The target was phosphopantetheine adenylyltransferase from Brochothrix.

Target sequence: MSTAVYAGSFDPLTNGHLEIVERASRLFDCVYVVIMVNQAKQTLFSLDERLNHLTQAFANDTSVIVTHSEGLAVDFARTVKADSFVRGIRNTTDYNYEWPIATMNAELAPEIETVFLMARPQHEVISSSIVKEIARYGRSVQQFVPDFVAIDVAQKFGQG

Starting minibinder sequence: QRNYRDYIIISFETDNGIPVYFAIPKDGLDKKERIKHIKADIKKLKKILEKEGEDDEEIKELIKILEKLLKEVESQ

Here is the predicted structure of the unmutated complex.
Amino acid sequence: MSTAVYAGSFDPLTNGHLEIVERASRLFDCVYVVIMVNQAKQTLFSLDERLNHLTQAFANDTSVIVTHSEGLAVDFARTVKADSFVRGIRNTTDYNYEWPIATMNAELAPEIETVFLMARPQHEVISSSIVKEIARYGRSVQQFVPDFVAIDVAQKFGQG
Amino acid sequence: QRNYRDYIIISFETDNGIPVYFAIPKDGLDKKERIKHIKADIKKLKKILEKEGEDDEEIKELIKILEKLLKEVESQ
């Protein structure tokens, strides 16, 4: 059973994340969507809120398993016997960030490949950071995230 | 506030210590959607059982519980 790991903070979950997971589900029999917890980092949503968002978003996707991990992504991937990491690439900035991480993971776990999926043009600009910035200025994020996420984002910034 | 949500999130921990999360539909959802989600949850659990080996008794028991729930919902 082919297995991929798609790790991230998902803070918040975006339509760009949905696209990458949907495409990964066509390539792999099993896709672990993993919230990587960094306790030193402030987040907009709690771990429980992010797990709620992911679990609802992928409730009917039988290929997707939602989980979280506090350790290294490579150690999680080995524990679940993953064949690949999946990463989304929107632009050259993403590639410059992701390339050294993929190289390090290949050194630590040479049996696990990193697969890059290029974002489609309509999702090139979507990131969790941009969503947070738009919402901070009082603008709706409804077009960039799932509807139930947009409601929660609005509540965090007092728009609801 | 979860009052706009028709799901309960449950979790269990695999023998390898991996927490896994599922959305269980509440009674407020229509029968067809409830059946669809329960079937998806059962399929996910079977995939995890296969990956971890066929000996995880907690996963086997959860599958049995969800299969019973599925039959109850289908008979409504």

All structures and outcomes described here were predicted by a model, and none was measured in an experiment.

## Trial 1: position 36

The replacement K to R at position 36 left predicted binding essentially unchanged. Both side chains reached from the binder's second helix to rest against target N60, so one long, positive residue apparently stood in for another. The starting design remained the template, the best design so far.

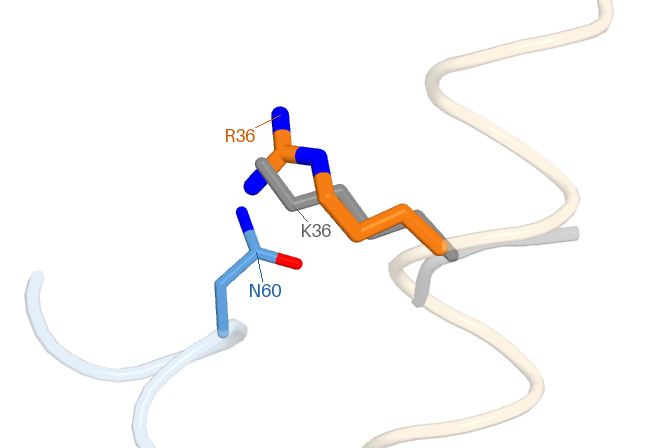
K to R at position 36, with the old side chain gray, the new one orange and target N60 blue. Each close-up shows one of several predicted models, with close polar atoms joined by dashes; the text goes by what most predictions agree on, which may be fewer bonds.

## Trial 2: positions 4 and 40

Y to I at position 4, with A to E at position 40, was strongly disfavored by the calculation. Binder Y4 had lain against target F148 and hydrogen-bonded to D152, while binder A40 met target N60. The variant could not be placed reliably. Losing the tyrosine or crowding N60 with a charged group could have been responsible.

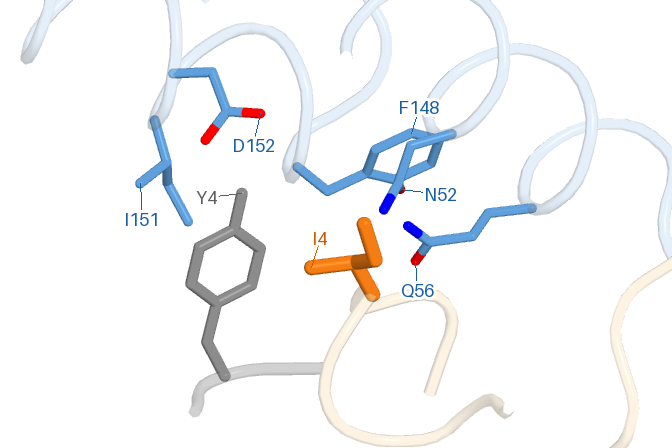
Y to I at position 4, overlaid on the template's pose near target F148 and D152.

## Trial 3: position 33

With E to Q at position 33, the design was about as likely to bind, by the model. The glutamate had only grazed target N60 and the glutamine made no lasting contact, suggesting that this charge contributed little.

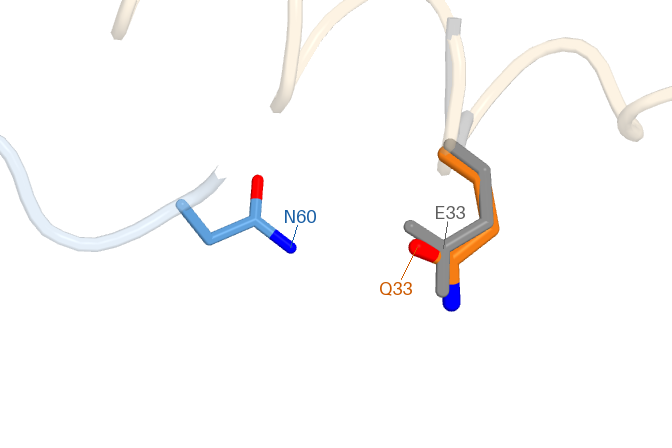
E to Q at position 33, with target N60.

## Trial 4: positions 20 and 36

Pairing V to A at position 20 with K to R at position 36 reduced predicted binding. V20, on the binder's second strand, had sat against target I65, whereas alanine scarcely reached I65 and V66. Binder I18 also lost target T67, and binder E50 lost target M1. Since the arginine had been neutral alone, the smaller hydrophobic side chain at position 20 was the likely cause.

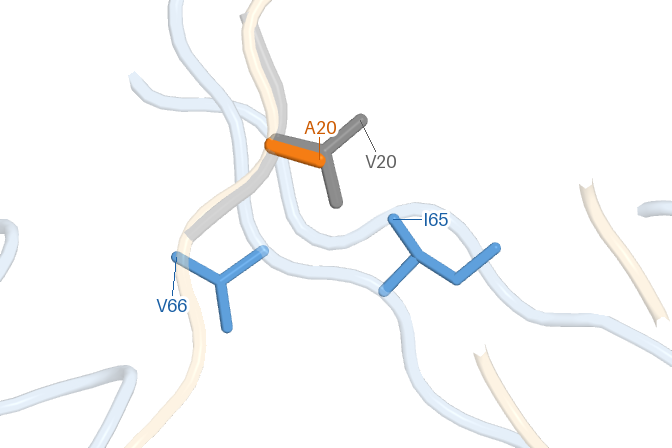
V to A at position 20, with target I65 and V66.

## Trial 5: position 19

P to A at position 19 made the design far less likely to bind, by the model. Binder P19 had formed a backbone hydrogen bond to target T67 and leaned on H68, but the variant had no dependable bound arrangement. Proline's ring restricts the backbone, so it may have held this strand in a shape suited to the target.

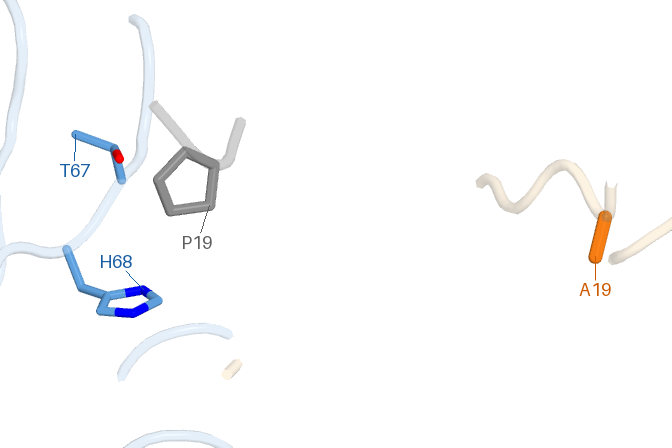
P to A at position 19, overlaid on the template's pose beside target T67 and H68.

## Trial 6: positions 20 and 50

The combination of V to R at position 20 and E to H at position 50 greatly reduced predicted binding. The original residues had touched target I65 and M1, respectively, and the variant's placement was uncertain. A long, charged arginine plausibly suited the hydrophobic I65 poorly, though the histidine may have contributed.

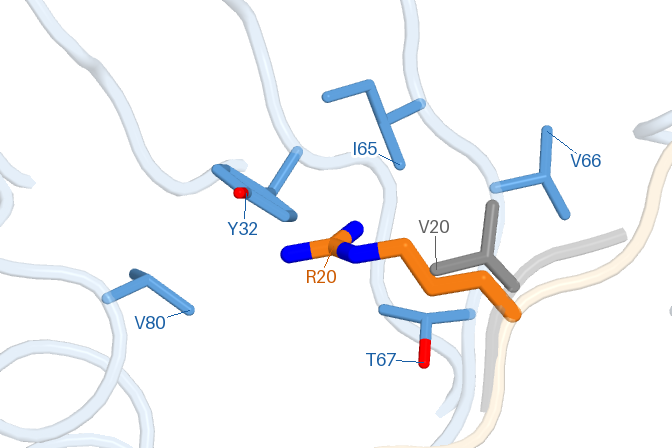
V to R at position 20, overlaid on the template's pose near target Y32, I65 and T67.

## Trial 7: position 40

A to T at position 40 was disfavored by the calculation. Threonine kept alanine's contact with target N60 and added T62, so lost contacts did not explain the result. Its branched, polar side chain may have fitted awkwardly against this target loop.

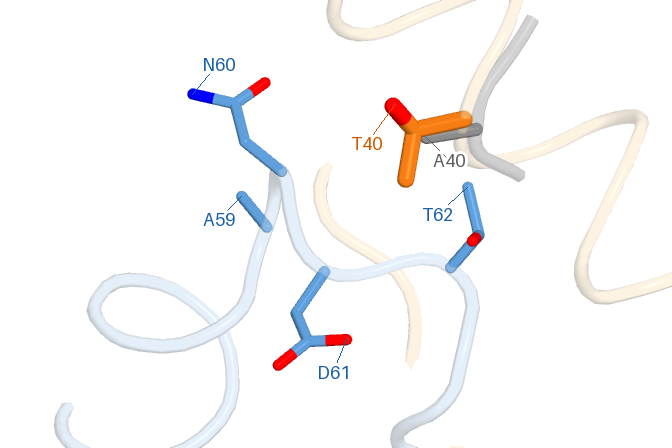
A to T at position 40, with target N60 and T62.

## Trial 8: positions 47 and 48

After K to I at position 47 and I to W at position 48, predicted binding was sharply reduced. Binder I47 still touched target M1 but could not replace lysine's hydrogen bonds to the backbone of target D29 and T62. The bulky binder W48 met target Y32 instead of I65. Binder E50 and K51 lost target M1, although binder A23 gained target T55. Either replacement could have done the damage.

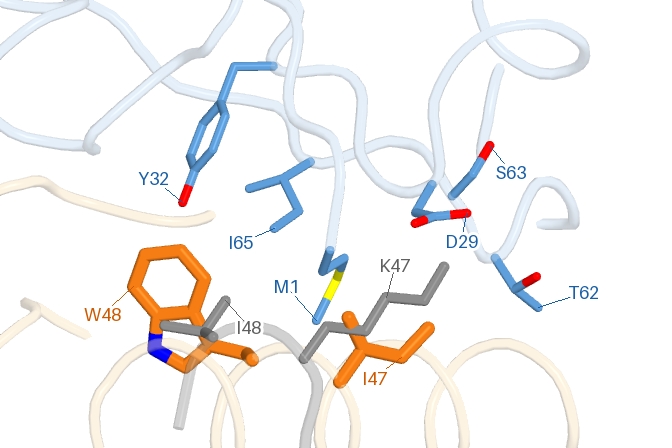
K to I at position 47 and I to W at position 48, with target M1, D29, Y32, T62 and I65.

## Trial 9: positions 36 and 51

K to Y at position 36 and K to R at position 51 together left the design much less likely to bind, by the model. Tyrosine retained the contact with target N60. Arginine kept hydrogen bonds to target T3 and the V80 backbone and added one to Y32, but lost lysine's close fit against T3 and Y32. Binder K47 and E50 also lost target M1. Poorer packing may have outweighed the added bond, but neither replacement was tested alone.

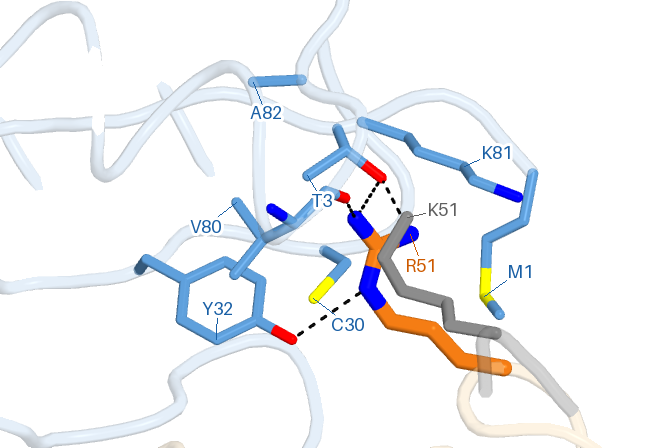
K to R at position 51, with target M1, T3, Y32 and V80.

## Trial 10: positions 12 and 43

Pairing F to V at position 12 with K to E at position 43 improved predicted binding, and this design became the template. The contacts offered no clear explanation: position 12, on the binder's first strand, had no persistent target partner before or after, and both residues at 43 touched target T62. Altered internal packing or surface charge might have helped.

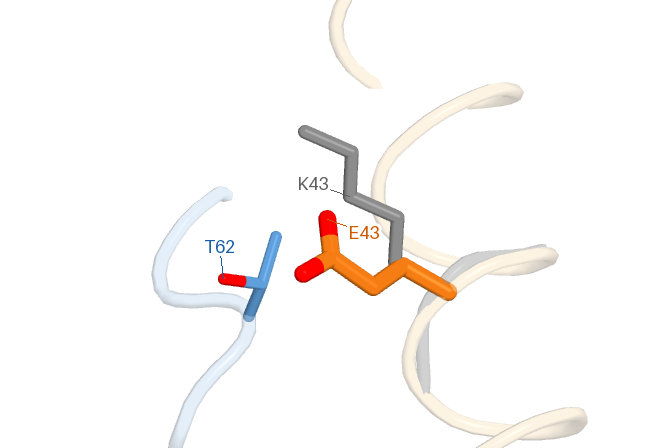
K to E at position 43, with target T62.

## Trial 11: position 4

Y to L at position 4 reduced predicted binding. In the new template, this tyrosine on the binder's first helix only brushed target N52 and Q56. Leucine sat more firmly against both, so closer contact evidently did not compensate for whatever the ring or hydroxyl had supplied.

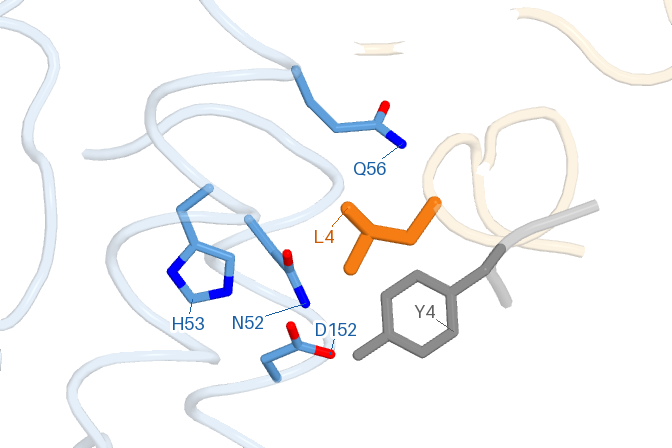
Y to L at position 4, with target N52, H53, Q56 and D152.

## Trial 12: position 36

K to S at position 36 was neither favored nor disfavored by the calculation. Serine hydrogen-bonded to target N60, where lysine had simply rested, and binder Y4 and I9 gained contacts with target F148 and N52, respectively. The position appeared tolerant of size and charge, and the template kept K36.

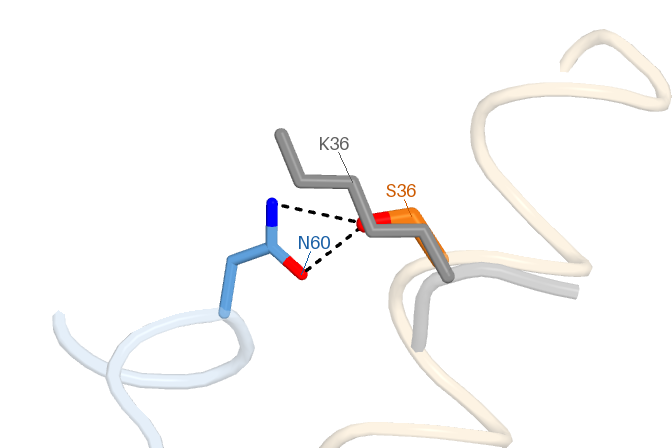
K to S at position 36, with target N60.

## Trial 13: position 41

With D to L at position 41, the design was less likely to bind, by the model. Aspartate had skimmed target A59, leucine found no stable partner, and binder Y4 gained a backbone hydrogen bond to target Q56. These changes left the decline unexplained, though a hydrophobic residue may have suited this part of the helix poorly.

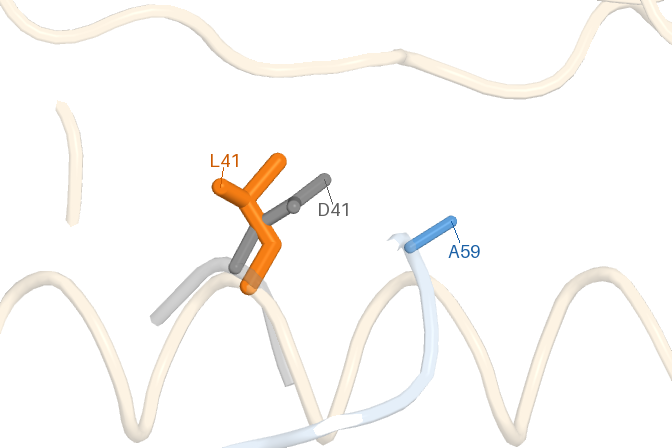
D to L at position 41, with target A59.

## Trial 14: position 43

E to S at position 43 left predicted binding about the same, and E43 stayed in the template. Both residues touched target T62. The gain in trial 10 therefore probably did not require a negative charge here, and may have come from removing the lysine or from binder V12.

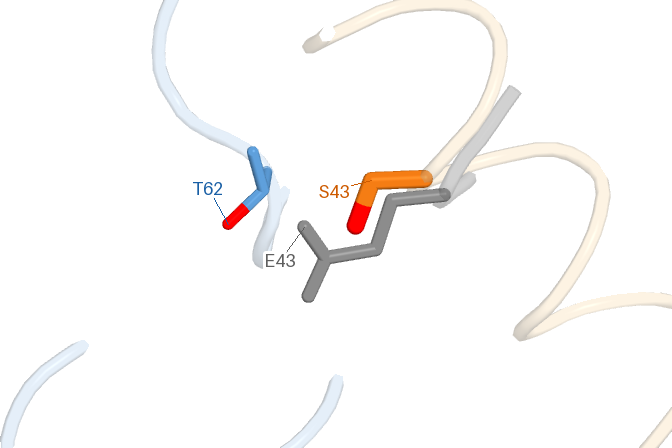
E to S at position 43, with target T62.

## Trial 15: position 37

H to V at position 37 was favored by the calculation and joined V12 and E43 in the template. Histidine had touched and hydrogen-bonded to target N60, whereas valine lay against target A59 and made a backbone hydrogen bond to N60. Binder Y7 gained target A59, binder K44 gained packing against target V64, and binder E33 bonded to N60 as binder K36 left it. The compact, nonpolar side chain may have seated the helix better against this loop.

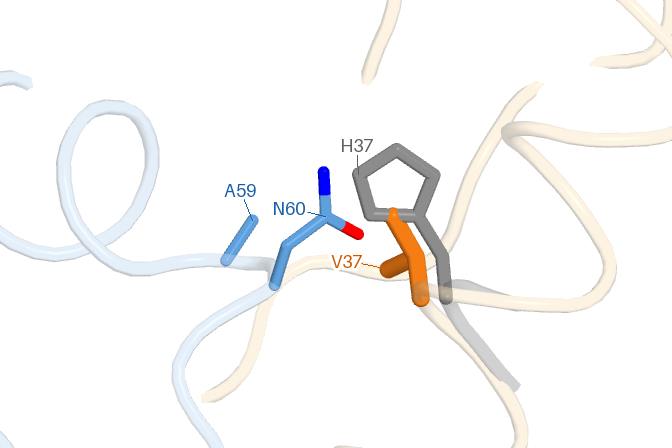
H to V at position 37, with target A59 and N60.

## Trial 16: positions 18 and 20

Combining I to V at position 18 with V to N at position 20 greatly reduced predicted binding. The shorter binder V18 kept target F76 but lost T67 and T79. Binder N20 set a polar amide against target I65, and binder K51 no longer nestled against target V80. Both replacements plausibly weakened nonpolar packing, and this trial could not separate them.

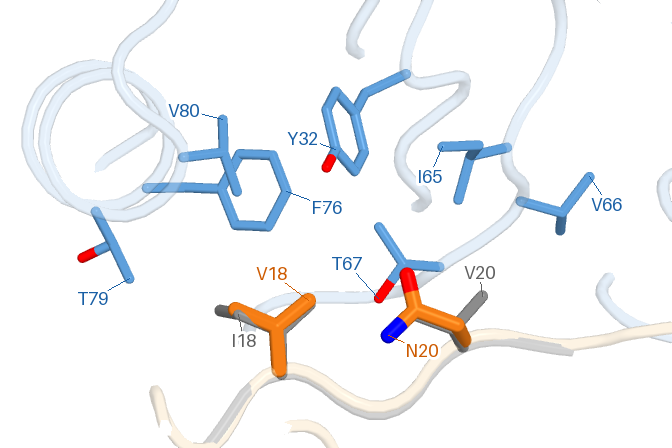
I to V at position 18 and V to N at position 20, with target I65, T67, F76 and T79.

## Trial 17: positions 7 and 44

Y to H at position 7, with K to N at position 44, was heavily disfavored by the calculation. Binder Y7 had covered target Q56 and A59, while histidine hardly reached Q56. Binder K44 had hydrogen-bonded to the backbone of target F58, D61 and V64, and the shorter asparagine kept only the V64 bond. The binder shifted, losing further contacts at target N60, M1 and V80. Lysine's reach probably mattered, but its effect was not isolated.

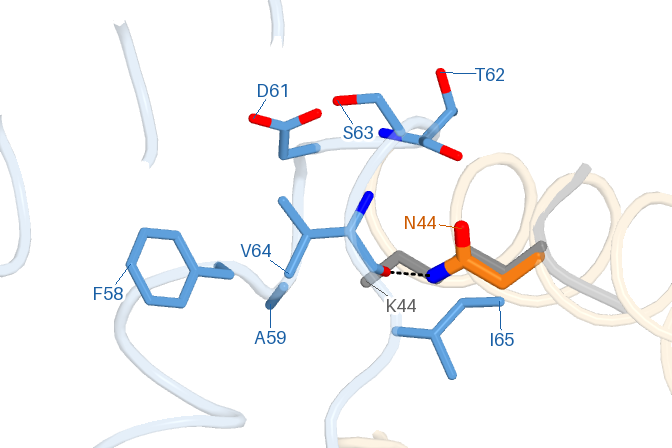
K to N at position 44, with target F58, D61, T62 and V64.

## Trial 18: position 20

V to N at position 20, on its own, made the design far less likely to bind, by the model. Asparagine still touched target I65, and binder K51 again lost its packing against target V80. This replacement was thus sufficient for a large decline like that in trial 16. As the two residues are similar in size, polarity or loss of valine's strand-favoring branch was the likely cause.

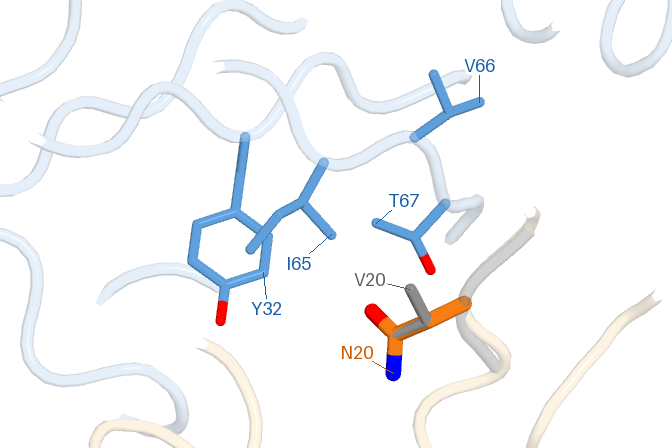
V to N at position 20, with target Y32, I65, V66 and T67.

## The final design and what the predictions favored

The best design came from trial 15 and carried F to V at position 12, H to V at position 37 and K to E at position 43. Its predicted binding was greatly improved over the start, and its interface was modelled with confidence.

Final sequence: QRNYRDYIIISVETDNGIPVYFAIPKDGLDKKERIKVIKADIEKLKKILEKEGEDDEEIKELIKILEKLLKEVESQ

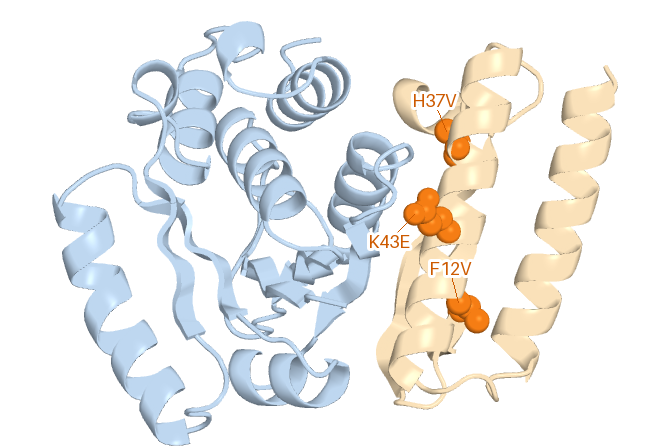
The final complex, with the target pale blue, the binder pale orange and side chains differing from the start as orange spheres.

The predictions favored a binder strand running beside target I65 to H68. Binder Y21, never varied, paired its backbone with target V66, while binder I18 reached target F76 and T79. Proline was preferred to alanine at position 19. Position 20 appeared to need a branched hydrophobic residue, as every variant with a smaller, polar or charged one fared worse.

Along the target's A59 to T62 loop, the calculation favored compact nonpolar residues, binder V37 and A40. Binder K44, K47 and K51 supplied long hydrogen-bond donors to the target backbone, and binder I48 covered target I65. Variants replacing these lysines or I48 were strongly disfavored, although each carried two replacements. Tyrosine was preferred at binder position 4, where it finally bonded to target H53 and D152.

Binder positions 33, 36 and 43 tolerated other polar residues when tested. The predictions argued against threonine at 40, leucine at 41 and aliphatic residues at 4, and against treating an added contact as an improvement in itself.